# Mutational analysis of a minibinder against alanine–tRNA ligase

The site on alanine–tRNA ligase from Bacillus sp. THAF10 posed a mixed chemical problem: along a largely helical surface, leucines and a tyrosine lay among amide and charged side chains. A binder had to cover nonpolar groups while leaving their polar neighbours paired or exposed to water.

Target sequence: MLLNAPQEKLSEAVASLLEQNKAQVKYLKEAQQKLLLLEASELAGQKEVIQNKVVIRKIFANRTMSELQTVARALVSMDASFNMVLISETDNKLQFVLARGAESPLNMKDIASEILPAINGKGGGNPSFAQGGGEGSANELMEKIVSLL

Starting 94-residue minibinder: SNSNLSPEELRDFARVVISSAISTIADIFKNSFKGDPSKQIAELELVIRVLERLRERLESSPDADSPEVQQLIKQINQAIEVAKMLIEELKKQQ

Computed backbone of the complex, before any changes:
């Protein structure tokens, strides 16, 4: 609608543009989900065997907890034996997600509880999925978590 | 490795994502004086996060060095820069 319409038709044109923007934002949210799932697939190809367990671990920069959780949930759905250690570092702030598939014997809540004091952090979860945050070195946090697997 | 998208499929996906991102930035710019700055900033932050993930995927693809992929990366970098500048302008309105 060009702007040569009466005021009522101009208001309708503005409403149409706002609705178009909502559709584009929805598409971008869906695109982000797709990109995170593709990333999870790539990480699954980088799996390691540590202490007779299949482990996927990664330190990211500047990721949100929601992004970490999305990657972790995707990985859990791919293989019931997977164990995930995902950490994001933003300056000296840390966020982490620990997750495991149904066939893993690990208790991620217990592991999270064990590491939280080392990063002066807070967190929680359940035996298959735990998360938290704190301060410190992502490499040191990763080493501590891996030692508990 | 990523087996879900061929290089051609990734380039096609990238073009659509970049177009949507640019349209979102343009729409927010046109409505910045009428909108909710906090919501608009959140939408621009989503644009940036999506483009950053897309750029990482393009940079790791088998045809990353091709002129076509390099042009897509240049477009992504420009869009991110504009989105960041608009976020800073919207923060001044709060």
């Amino acid at each position: 609608m060009l702007l040569n319409a009466p005021q009522e038709k101009l208001s309708e044109a503005v409403a149409s543009l706002l609705e178009q923007n909502k559709a584009q934002v929805k598409y971008l949210k869906e695109a982000q989900q797709k990109l995170l799932l593709l990333e999870a697939s790539e990480l699954a190809g980088q799996k390691e065997v540590i202490q007779n367990k299949v482990v996927i671990r990664k330190i990211f920069a500047n990721r949100t907890m929601s992004e970490l959780q999305t990657v972790a949930r995707a990985l859990v759905s791919m293989d019931a034996s997977f164990n995930m250690v995902l950490i994001s570092e933003t300056d000296n702030k840390l966020q982490f997600v620990l997750a495991r598939g149904a066939e893993s014997p690990l208790n991620m809540k217990d592991i999270a509880s064990e590491i939280l004091p080392a990063i002066n952090g807070k967190g929680g979860g359940n035996p298959s999925f735990a998360q938290g945050g704190g301060e410190g070195s992502a490499n040191e946090l990763m080493e501590k978590i891996v030692s508990l697997l | 490795s990523n087996s879900n998208l061929s290089p051609e499929e990734l380039r096609d996906f990238a073009r659509v994502v970049i177009s949507s991102a640019i349209s979102t930035i343009a729409d927010i710019f046109k409505n910045s004086f009428k909108g909710d700055p906090s919501k608009q900033i959140a939408e621009l932050e989503l644009v940036i996060r999506v483009l950053e993930r897309l750029r990482e995927r393009l940079e790791s693809s088998p045809d990353a060095d091709s002129p076509e992929v390099q042009q897509l990366i240049k477009q992504i970098n420009q869009a991110i820069e504009v989105a960041k500048m608009l976020i800073e302008e919207l923060k001044k309105q709060q």

All binding outcomes were computed from the interfaces of predicted structures; nothing was measured. Each variant was built on, and compared with, the best design so far, termed the baseline.

## V16Q and S20V

With V16Q and S20V in binder helix 1, predicted target affinity was far higher than for the starting design. Gln16 packed against target Tyr27, as valine had. Val20 kept the serine's contacts with target Tyr27 and Leu28 and also reached Gln24, plausibly covering this largely nonpolar patch better than a hydroxyl could. New hydrogen bonds linked binder Asp27 to target Gln20 and Gln24, and binder Lys39 to target Asn21. The two mutations' effects could not be separated, and both entered the baseline.

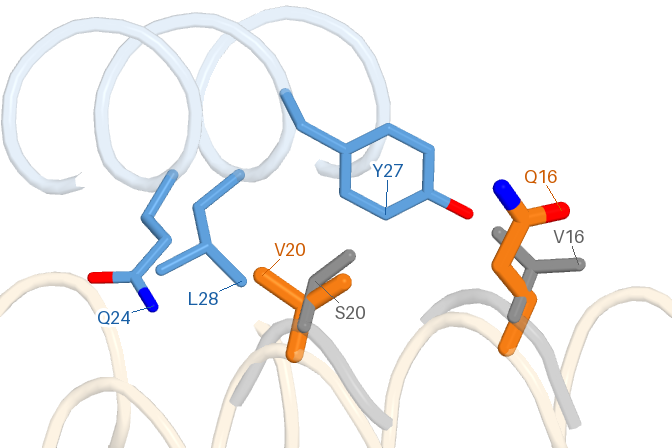
S20V and V16Q with target Gln24, Tyr27 and Leu28, showing old side chains in gray, new ones in orange and target residues in blue. Only one of the repeated predictions is pictured each time, with dashes for its possible hydrogen bonds; a bond that most other predictions lack is treated as absent in the text.

## F13K and Q16V

F13K and Q16V on the binder sharply decreased predicted affinity. In the baseline, Phe13 lay against target Ala31, Lys34 and Leu35, and Gln16 against Tyr27, but the variant could not be placed reliably on the target. Replacing the aromatic ring with a charged group was a possible cause, although this pair did not isolate it. Neither mutation was kept.

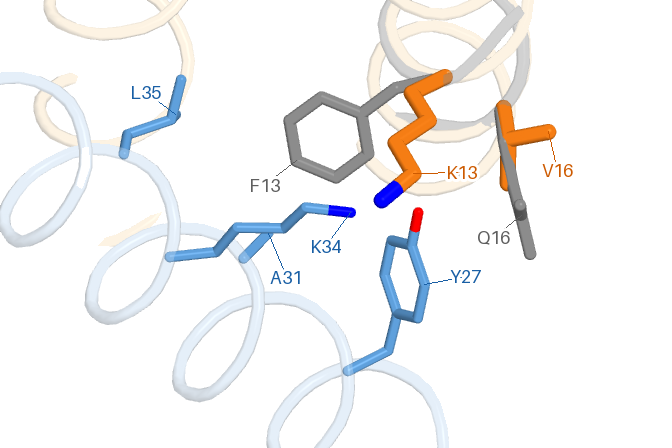
F13K and Q16V laid onto the earlier design's pose, with target Tyr27, Ala31, Lys34 and Leu35.

## K34A

K34A yielded a binder predicted to grip the target more firmly than the baseline. This position lay in a binder loop, where neither lysine nor alanine made a persistent target contact, so the contacts did not explain the gain. K34A joined V16Q and S20V in the baseline.

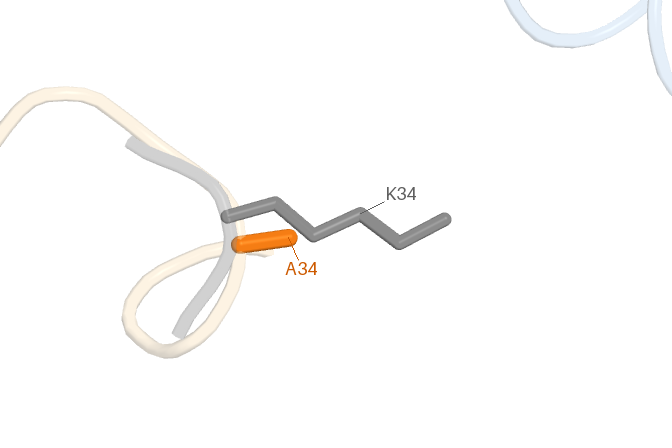
K34A in the binder, with no target residue close enough to be drawn.

## T24R and E43A

Computed affinity after T24R and E43A was greatly reduced. In binder helix 1, Thr24 had rested on target Leu28, whereas Arg24 contacted target Gln24 and hydrogen-bonded to Asn21. In helix 2, Ala43 lost the glutamate's hydrogen bond to target Asn21 and its packing against Val25. Binder Asp27 also lost its hydrogen bonds to the target. The arginine's new contacts apparently failed to offset these losses, and the pair was discarded.

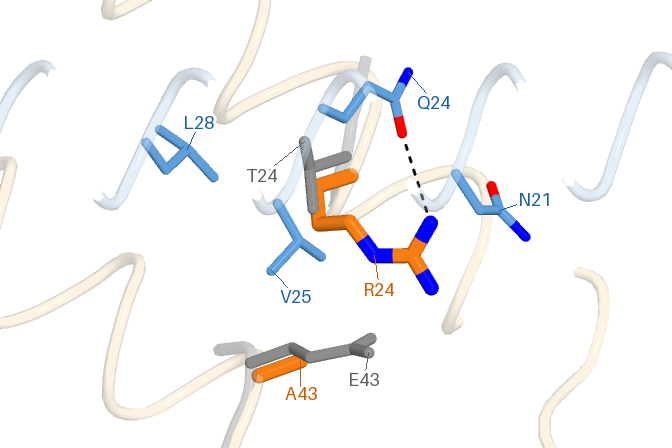
T24R and E43A with target Asn21, Gln24, Val25 and Leu28.

## V20I and V47F

The variant carrying V20I and V47F had far lower predicted affinity. Binder Ile20 retained the valine's contacts with target Gln24, Tyr27 and Leu28, while Phe47 in helix 2 pressed against Leu28, which Val47 had only grazed. Binder Gln16 gained a hydrogen bond to target Tyr27, but binder Val17 lost contact with that ring, and Thr24 and Val50 with target Leu28. Together, the larger side chains may have crowded out their neighbours. The baseline stood.

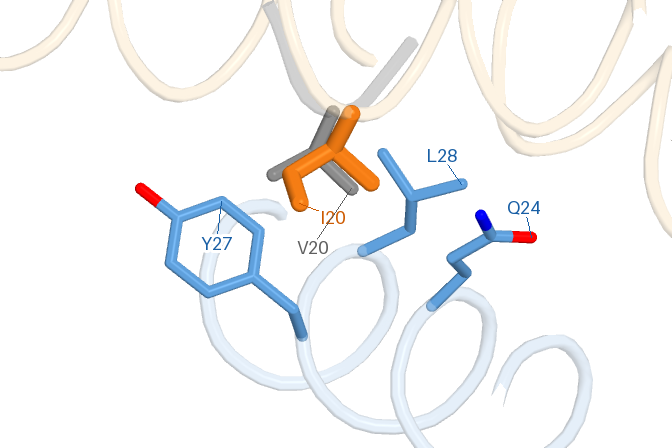
V20I with target Gln24, Tyr27 and Leu28.

## F13K

F13K alone greatly decreased modelled affinity and was not retained. Where binder Phe13 had nestled against target Ala31, Lys34 and Leu35, lysine gave no dependable binding arrangement, even without an accompanying Q16V. Lysine probably lacked the broad nonpolar surface suited to this patch, and its charge would have sat near target Lys34.

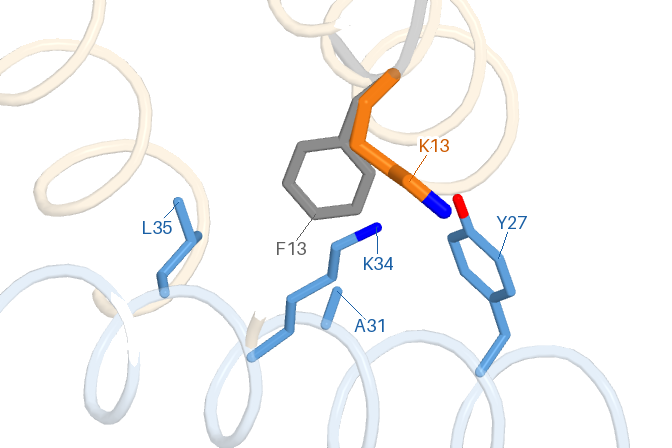
F13K laid onto the earlier design's pose, with target Tyr27, Ala31, Lys34 and Leu35.

## N4L

N4L yielded a binder expected to hold the target about as firmly as the baseline. Asn4, in the binder's N-terminal loop, had brushed target Leu38 and Ser41, and leucine only skimmed Leu38. The position seemed too peripheral for added hydrophobicity to matter, and Asn4 stayed.

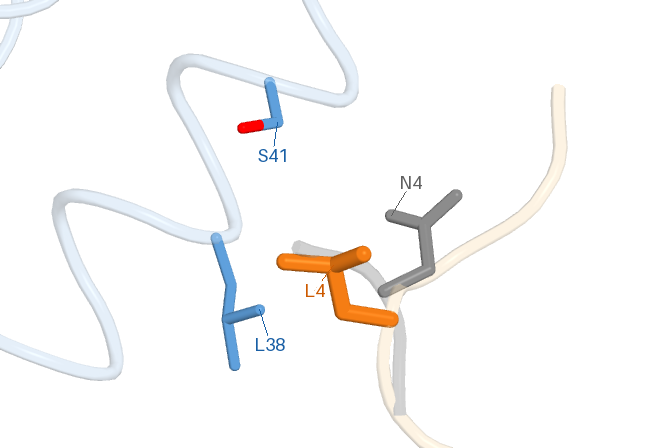
N4L with target Leu38 and Ser41.

## T24S

Predicted affinity after T24S was essentially unchanged. Without the threonine methyl group, packing against target Leu28 gave way to glancing contacts with Gln24 and Leu28. Binder Ser23 gained a hydrogen bond to target Gln24, which may have compensated. The baseline kept Thr24.

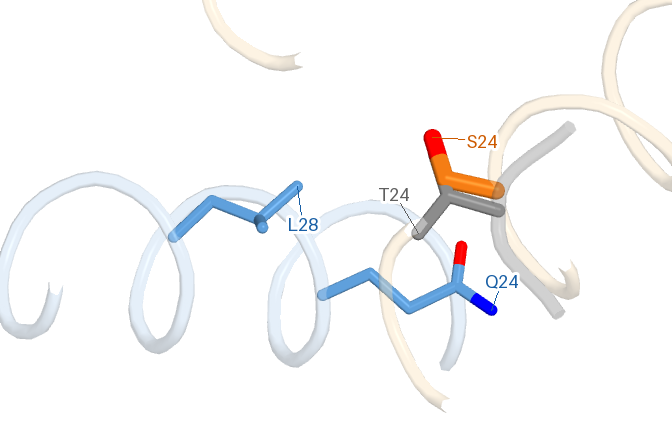
T24S with target Gln24 and Leu28.

## A21L

Variant A21L had far lower computed affinity and was dropped. Ala21 in binder helix 1 had scarcely reached target Leu28. Leucine packed against it directly, but binder Val50 lost its own contact with that residue. The small alanine probably left room for both binder helices to close around target Leu28.

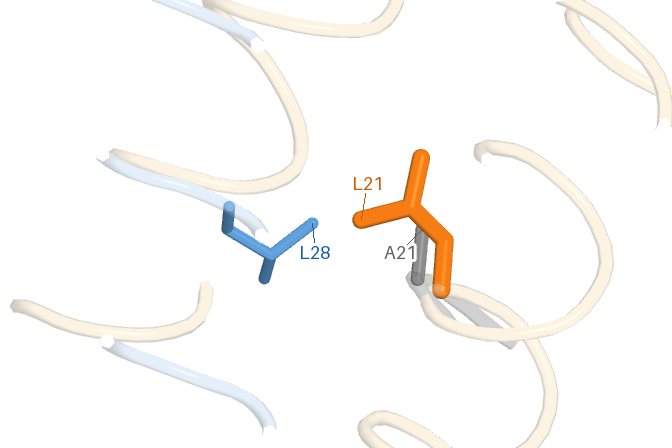
A21L with target Leu28.

## R57F

R57F in binder helix 2 decreased predicted affinity. Arg57 had packed against target Leu38, hydrogen-bonded to its backbone and formed a salt bridge with Glu42. Phenylalanine touched target Leu35, Leu38, Glu39 and Glu42 but could supply neither polar interaction. Broader packing appeared to be a poor exchange beside these acidic residues, and Arg57 was retained.

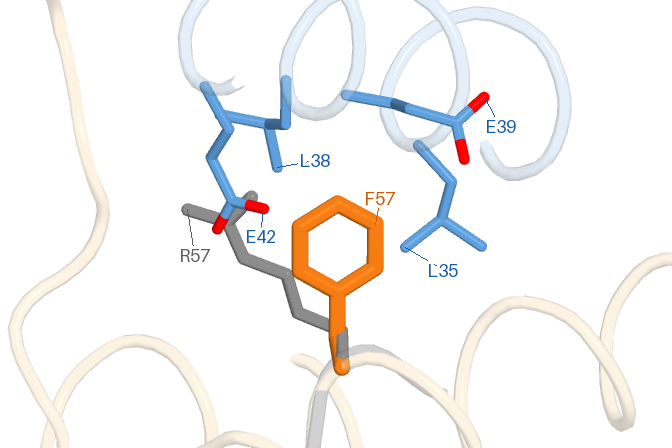
R57F with target Leu35, Leu38, Glu39 and Glu42.

## L46I

L46I gave a binder modelled to grip about as firmly as the baseline. Leu46 in helix 2 had contacted target Leu28 and Lys29; isoleucine kept only Lys29, while binder Arg57 gained contact with target Leu35. A nonpolar side chain of equal size thus seemed tolerated, but it was not adopted.

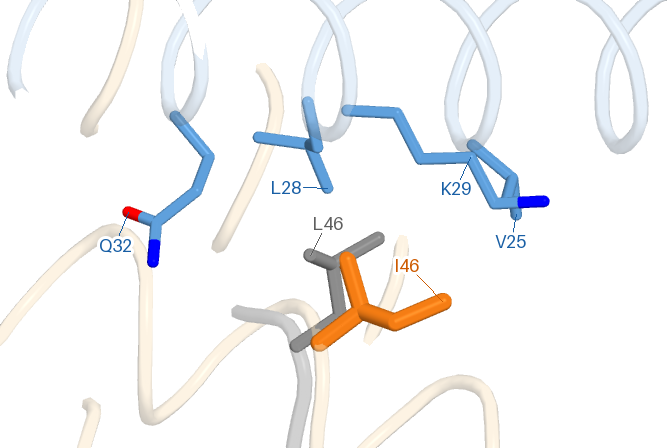
L46I with target Val25, Leu28, Lys29 and Gln32.

## F13R

Expected affinity after F13R was greatly reduced, and Phe13 remained. As with lysine, removing the binder's ring from target Ala31, Lys34 and Leu35 left the complex without a reliable geometry. Both results suggested that a flexible, positively charged side chain could not replace aromatic packing here.

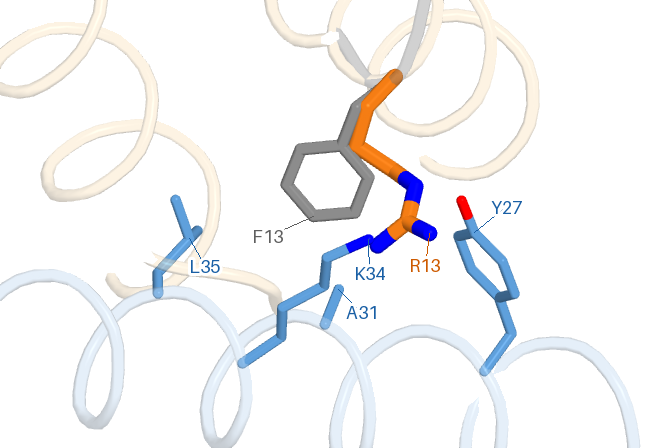
F13R laid onto the earlier design's pose, with target Tyr27, Ala31, Lys34 and Leu35.

## Q16V and V20S

With Q16V and V20S, which restored the starting residues, predicted affinity was far lower. Binder Val16 still touched target Tyr27, and Ser20 kept Tyr27 and Leu28 but no longer reached Gln24. Binder Thr24 lost contact with target Leu28, and Asp27 lost its hydrogen bonds to target Gln20 and Gln24. The Gln16 and Val20 pair, which was kept, appeared to support contacts further along helix 1.

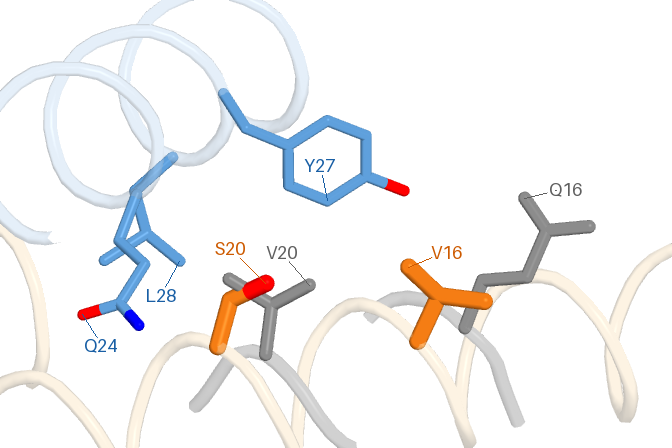
V20S and Q16V with target Gln24, Tyr27 and Leu28.

## D27N

With D27N in binder helix 1, computed affinity roughly matched the baseline. Asparagine preserved the aspartate's hydrogen bond to target Gln24 but not that to Gln20, and binder Thr24 gained one to Gln24. A negative charge seemed unnecessary opposite these neutral amides. The mutation was not carried forward.

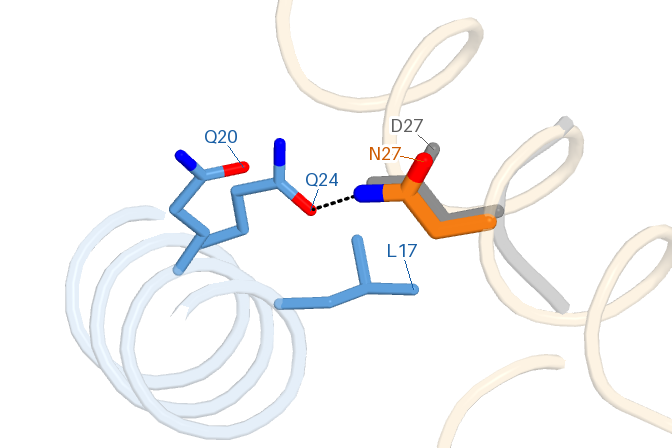
D27N with target Leu17, Gln20 and Gln24.

## V20S and E56D

V20S with E56D yielded a binder predicted to grip less firmly, and neither was kept. Binder Ser20 again lost target Gln24, and the Thr24 packing and Asp27 hydrogen bonds again disappeared, although Gln16 gained a hydrogen bond to target Tyr27. In helix 2, Asp56 maintained the salt bridge to target Arg63 and no longer lay near the like-charged Glu39. The recurring losses pointed to Ser20, without isolating its effect.

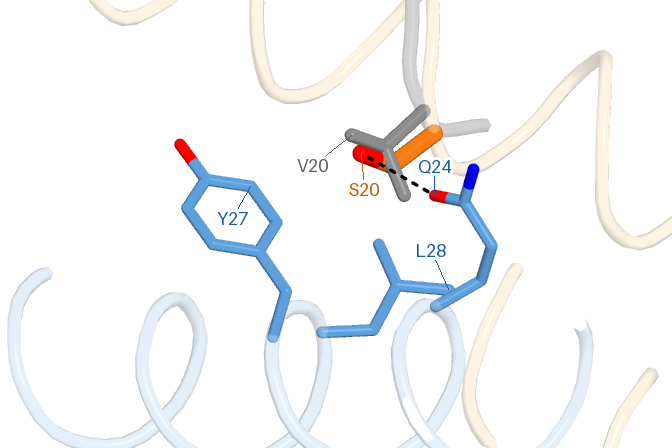
V20S with target Gln24, Tyr27 and Leu28.

## F13W and R53W

Modelled affinity after F13W and R53W was greatly reduced. Binder Trp13 contacted the same target residues as phenylalanine. In helix 2, Arg53 had lain against target Leu35 and the like-charged Arg63 while forming a salt bridge with Glu67. Trp53 touched these residues and Leu36 but lost the bridge, and binder Arg49 gained a hydrogen bond to the backbone of target Asn62. The missing charge pair, the bulk of either tryptophan, or both could have been responsible. The baseline was retained.

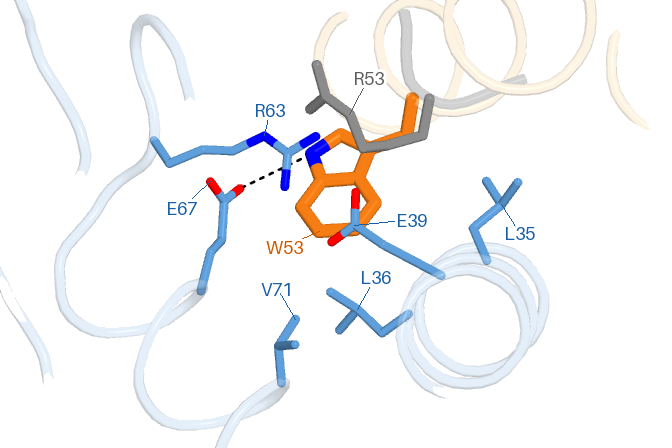
R53W with target Leu35, Leu36, Glu39, Arg63, Glu67 and Val71.

## L46A and R57P

The variant combining L46A and R57P had far lower predicted affinity and was discarded. Neither new residue engaged the target consistently, whereas Leu46 had contacted target Leu28 and Lys29, and Arg57 had held Leu38 and Glu42. The binder shifted, and its Glu43 lost target Asn21 and Val25. Alanine removed nonpolar surface and proline may have distorted helix 2, but their contributions were unresolved.

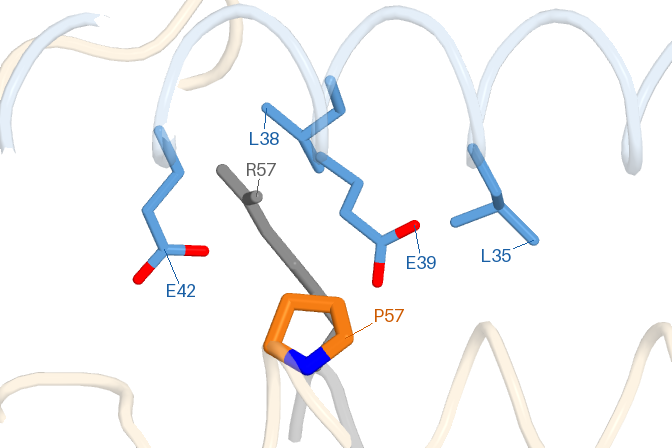
R57P with target Leu35, Leu38, Glu39 and Glu42.

## V20L

V20L on the binder decreased computed affinity, so Val20 stayed. Like valine, leucine contacted target Gln24, Tyr27 and Leu28. Binder Gln16 gained a hydrogen bond to target Tyr27 while Val17 lost its packing there, as in the variant containing Ile20. The longer side chain probably disturbed the fit around the tyrosine.

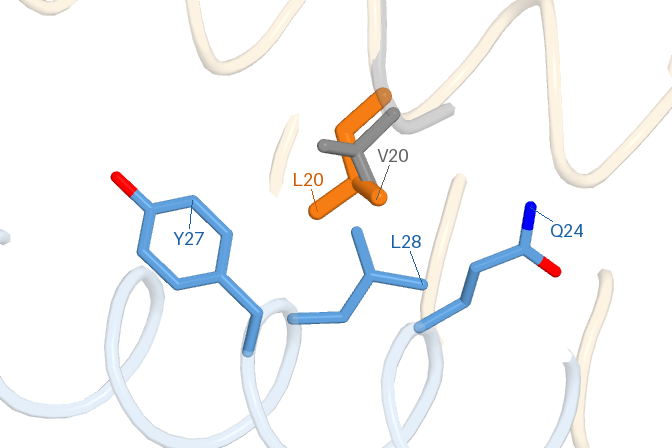
V20L with target Gln24, Tyr27 and Leu28.

## Final design: V16Q, S20V and K34A

The best design carried V16Q, S20V and K34A. Its interface was modelled with confidence, and its predicted affinity was far higher than that of the starting design.

Final sequence: SNSNLSPEELRDFARQVISVAISTIADIFKNSFAGDPSKQIAELELVIRVLERLRERLESSPDADSPEVQQLIKQINQAIEVAKMLIEELKKQQ

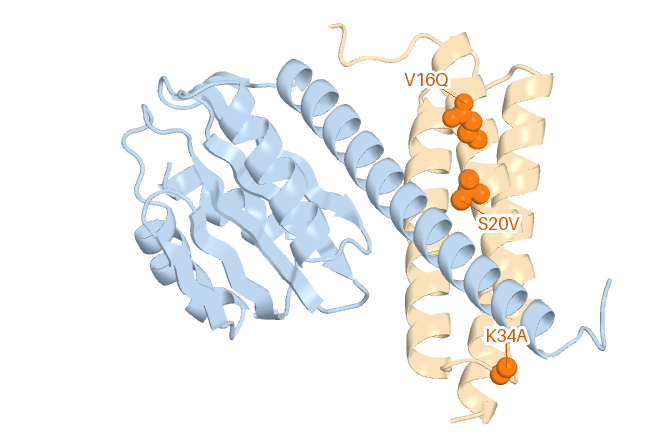
The final complex, with the target in pale blue, the binder in pale orange and side chains that differ from the start as orange spheres.

## What the target wanted from a binder

The predictions favored a closely fitted nonpolar centre. Binder Phe13 covered target Ala31, Lys34 and Leu35, while Val20, with Gln16 and Val17 nearby, fitted against target Tyr27. Valine was the best residue tried at position 20, apparently balancing coverage and compactness. On helix 2, Leu46, Val50 and Leu54 extended the packing, and isoleucine was tolerated at position 46.

Around this centre, the predictions favored polar partners: aspartate or asparagine at binder position 27 for target Gln24, and Arg57 for target Glu42 and the Leu38 backbone. The best design also paired binder Glu43, Arg53 and Glu56 with target Asn21, Glu67 and Arg63, respectively, although none of these was mutated alone.

The predictions disfavored positive charge at binder position 13, leucine at 20 or 21, and phenylalanine at 57. Combinations containing Ser20, Arg24, Phe47, Trp53 or Pro57 also fared worse. Added bulk near target Leu28 repeatedly made one contact at the expense of others, so compact side chains that preserved their neighbours' packing and hydrogen bonds were the better predicted choice.